Interviewer: The target is the antitoxin SocA from Caulobacter vibrioides: MPPLTQDPQSVDARAVANLLLDKAAALDIPISNLALQKLLYFAHGRFLVDKGRPLVNGFFEAWKFGPVHPVVYRCFSANGPKYIINRAIKKDILSGLHIIVSPPRDQDIHEGIERVLLTMGRMSASQLVAVSHASGGPWDVIANGPGTNLGLGLRICDKVIKDRFRFQKVSVSVPPGLGDTLEEAPPS

The starting design is a 64-residue minibinder: MSKDLNLSGYSDESIDFMIDYAEDFGKGYDKKEGKEWAEELLENVPNPKHKKRLEEILKELEKS

Where do they meet?

Designer: The binder's first helix lies against SocA's Leu34, Trp63, Phe65 and Tyr73, while its second covers SocA's Lys64 and Phe65. All structures and binding outcomes here are computed, not measured.

Interviewer: Binder Phe25 rests on target Leu34 and Phe65. Does F25Y make a better binder?

Designer: No, it's predicted to be no different. Tyrosine keeps both contacts, and its hydroxyl seems to add little. The starting design remains the current lead.

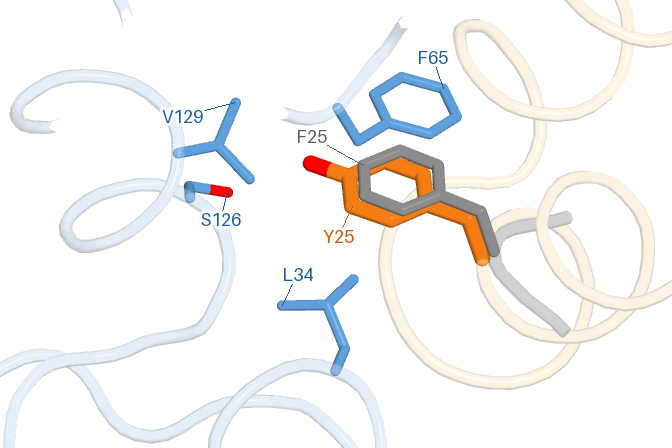
F25Y, with the old side chain gray, the new one orange, and target Leu34, Phe65, Ser126 and Val129 blue. Here and below, any dashes link polar atoms that lie close in one sampled model; the text follows the consensus of the predictions, so the two can differ.

Interviewer: Binder Tyr29 hydrogen-bonds to target Ser32 and touches Leu34 and Ala125. Should Y29S bind worse than the current lead?

Designer: Yes, worse in the prediction, so tyrosine stays. Serine may be too short for this patch, though the pose is too uncertain to tell.

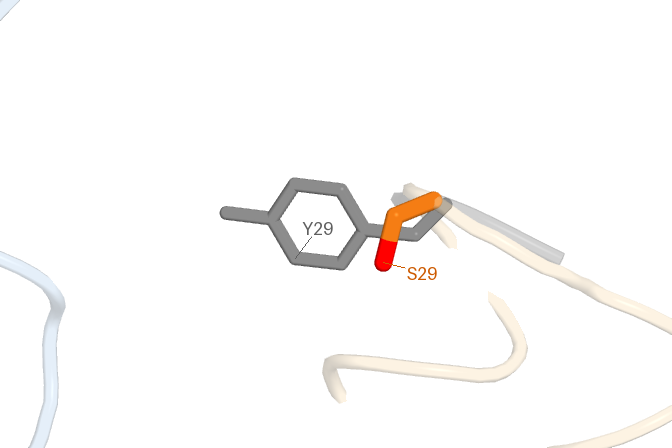
Y29S, with the old binder laid onto the new pose.

Interviewer: Binder Met1 has no steady target contact. Would M1Q make binding worse or better?

Designer: Neither, as modelled, and it isn't kept. No reliable pose emerges to interpret.

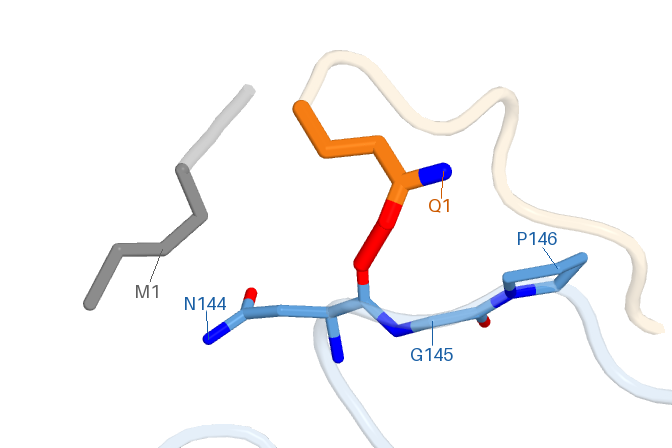
M1Q near target Asn144, Gly145 and Pro146, with the old binder overlaid.

Interviewer: Binder Met18, in the first helix, leans on target Trp63. Is M18Y a weaker or stronger partner?

Designer: Stronger, the prediction suggests, and it becomes the current lead. Tyr18 still meets Trp63, perhaps benefiting from contact between aromatic rings. The pose also shifts, bringing binder Phe17 against target Ser77 and away from Trp63.

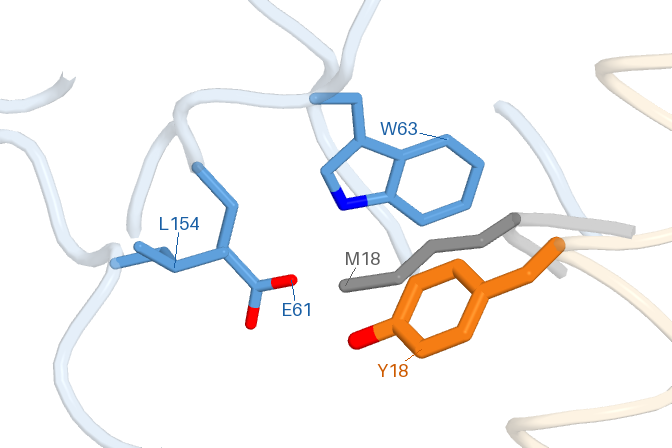
M18Y beside target Glu61, Trp63 and Leu154.

Interviewer: In this lead, binder Met1 touches target Ala62 and Trp63. With M1Y, would binding get stronger?

Designer: No, predicted binding stays about the same, so methionine remains. Tyrosine finds no steady partner, suggesting that those contacts matter little.

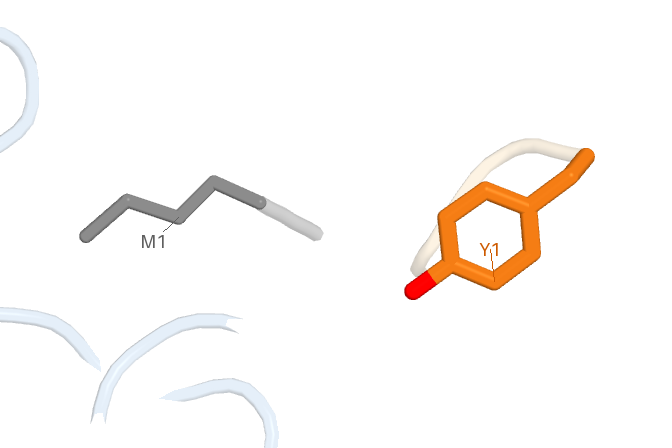
M1Y, with the old binder superimposed on the new pose.

Interviewer: In the second helix, binder Trp37 covers target Lys64 and Phe65. Does W37Y improve the binder?

Designer: Yes, by prediction, and it joins M18Y in the current lead. Tyr37 keeps both contacts, while the binder's opening loop gains contacts along target Leu150 to Leu152, including a backbone hydrogen bond from binder Asn6. The smaller ring may leave those loops room to meet.

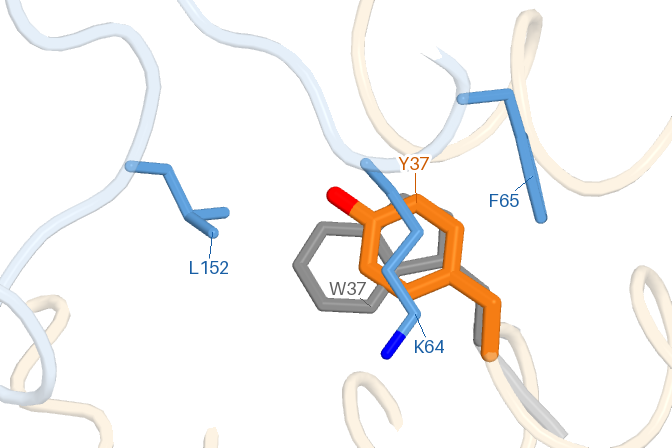
W37Y beside target Lys64, Phe65 and Leu152.

Interviewer: Binder Phe17 sits against target Tyr73, Arg74 and Ser77. Should F17L bind worse than the current lead?

Designer: No, it's expected to bind about the same, and the lead stands. Leucine touches target Trp63, Tyr73 and Arg74, so a nonpolar side chain without a ring may suffice.

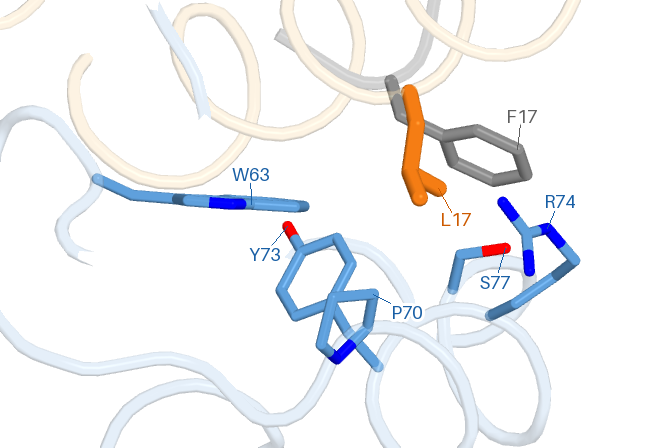
F17L among target Trp63, Pro70, Tyr73, Arg74 and Ser77.

Interviewer: Binder Asp24, in the first helix, meets the target loop at Gly80 and Pro81. Would D24F make binding worse or better?

Designer: Far worse, as computed, so it's dropped. A rigid ring may fit poorly there, but without a trustworthy pose that is a guess.

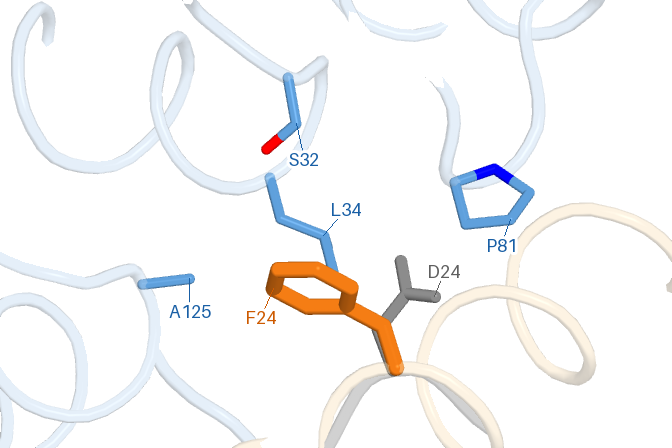
D24F near target Ser32, Leu34, Pro81 and Ala125, with the old binder overlaid.

Interviewer: Binder Tyr18 now touches target Trp63 and Leu152. Is Y18L a weaker or stronger partner?

Designer: Much weaker in the prediction, so tyrosine stays. Leucine keeps Trp63 but loses Leu152, and binder Leu5 and Asn6 lose contacts with the same target loop. Tyrosine's ring may bridge the two patches better than leucine or methionine.

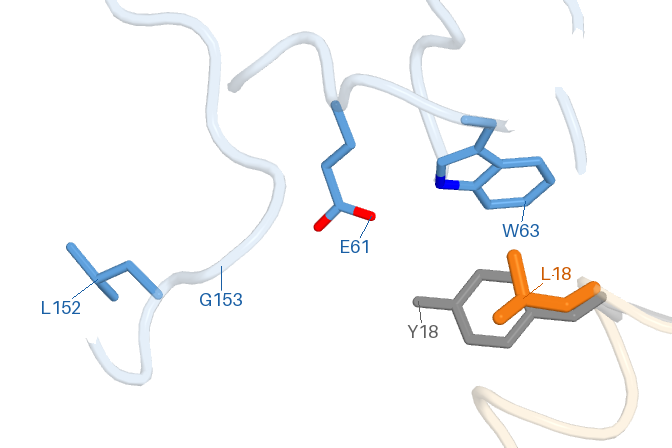
Y18L beside target Glu61, Trp63, Leu152 and Gly153.

Interviewer: Binder Leu5 lies on target Gly151 and Leu152. If the binder carried L5N, would binding strengthen?

Designer: No, modelled binding is about level, and leucine stays. Asn5 touches target Leu150 instead. Hydrogen bonds from binder Asn6 and Tyr10 disappear, but new contacts, including a hydrogen bond from binder Tyr18 to the backbone of target Gly153, may compensate.

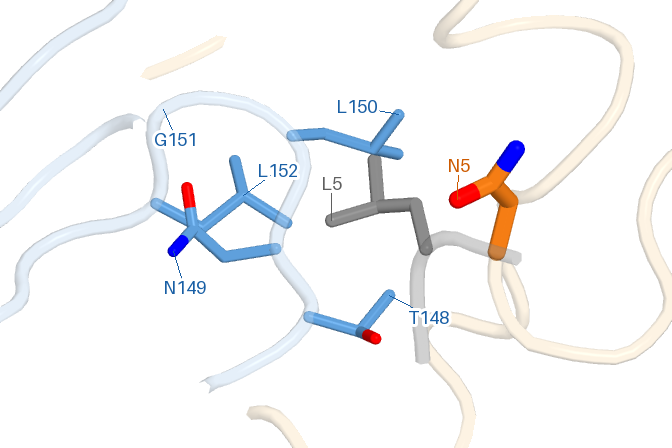
L5N along target Thr148 to Leu152.

Interviewer: Binder Tyr29 now hydrogen-bonds to target Ser32 and Pro81's backbone, and touches Leu34, Pro81 and Ala125. Does Y29N make a better binder?

Designer: No, it's predicted to be no different, and isn't adopted. Asparagine retains only Ala125, so the ring and its hydrogen bonds seem dispensable in this lead. The contacts don't explain why serine fares worse, though that replacement is in the starting design.

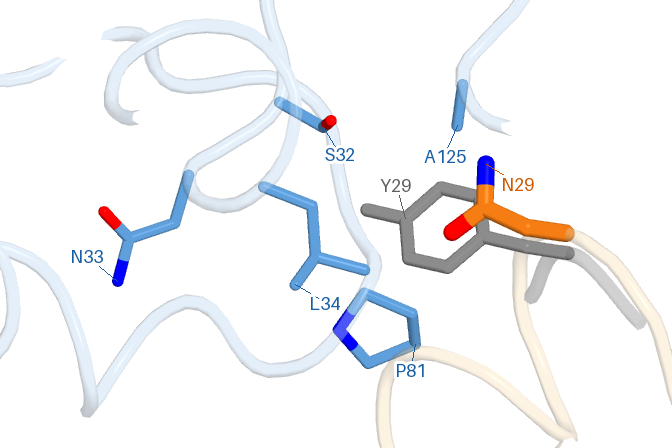
Y29N among target Ser32, Asn33, Leu34, Pro81 and Ala125.

Interviewer: Binder Asp24 still meets target Gly80 and Pro81. Should D24M bind worse than the current lead?

Designer: No, it's predicted to bind better, and is carried forward. Methionine keeps both contacts and reaches target Leu34. A flexible, uncharged chain probably suits this nonpolar patch better than aspartate, and may bend where phenylalanine cannot.

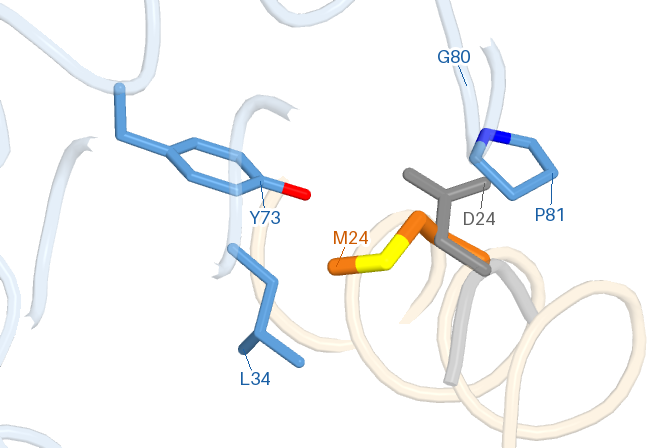
D24M beside target Leu34, Tyr73, Gly80 and Pro81.

Interviewer: Binder Tyr37 rests on target Lys64 and Phe65. Would Y37F make binding worse or better?

Designer: Far worse, by prediction, so tyrosine remains. Phenylalanine keeps both contacts and even adds target Leu152. The hydroxyl seems to matter, but the contacts don't show why.

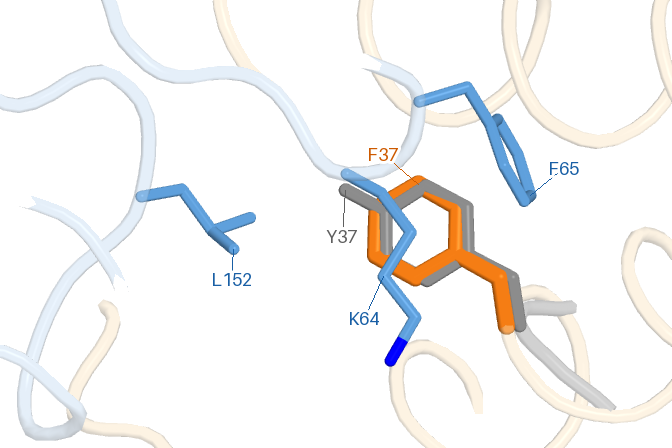
Y37F beside target Lys64, Phe65 and Leu152.

Interviewer: In this round, binder Met1 again has no steady target contact. Is M1S a weaker or stronger partner?

Designer: Weaker, as modelled, so it's set aside. Serine has no steady contact either. Binder Leu5, Leu7 and Tyr18 all lose target Leu152, which may outweigh new contacts nearby, though the link to the replacement is unclear.

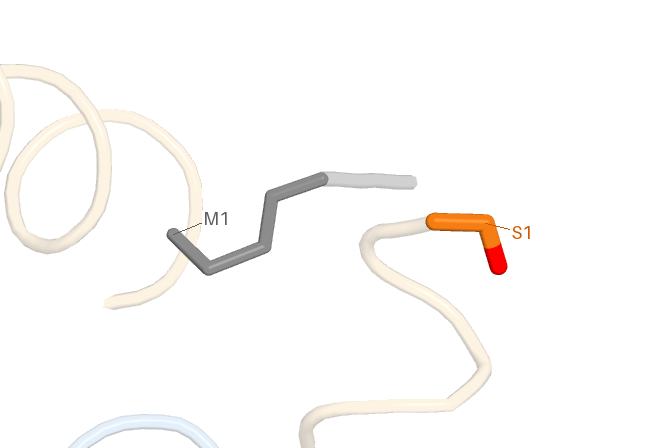
M1S, with the old binder laid over the new pose.

Interviewer: Which design comes out best overall?

Designer: The one carrying M18Y, D24M and W37Y. It is predicted to bind far better than the start, with moderate confidence in its interface. Its sequence is: MSKDLNLSGYSDESIDFYIDYAEMFGKGYDKKEGKEYAEELLENVPNPKHKKRLEEILKELEKS

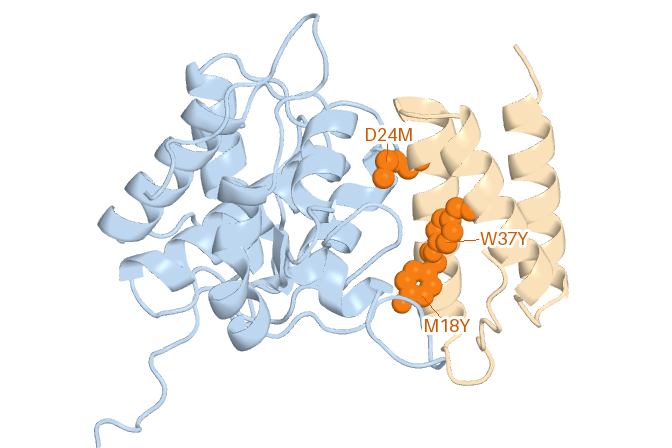
The final complex, with SocA pale blue, the binder pale orange and the replaced side chains as orange spheres.

Interviewer: What does SocA want from a binder?

Designer: The predictions favor a largely aromatic, nonpolar face. At its center, binder Tyr21 touches target Leu34, Trp63, Lys64, Phe65, Val68 and Tyr73. Binder Asp20 hydrogen-bonds to target Tyr73, and binder Glu40 forms a salt bridge with target Lys64, though no round tests these three binder positions.

Among the positions varied, they favor tyrosine at 18, spanning target Trp63 and Leu152, flexible methionine at 24, against target Leu34, Gly80 and Pro81, and tyrosine at 37, over target Lys64 and Phe65. They tolerate leucine at 17, tyrosine at 25 and asparagine at 5 or 29. They argue strongly against leucine at 18 and phenylalanine at 24 or 37, and also disfavor serine at 1 or 29.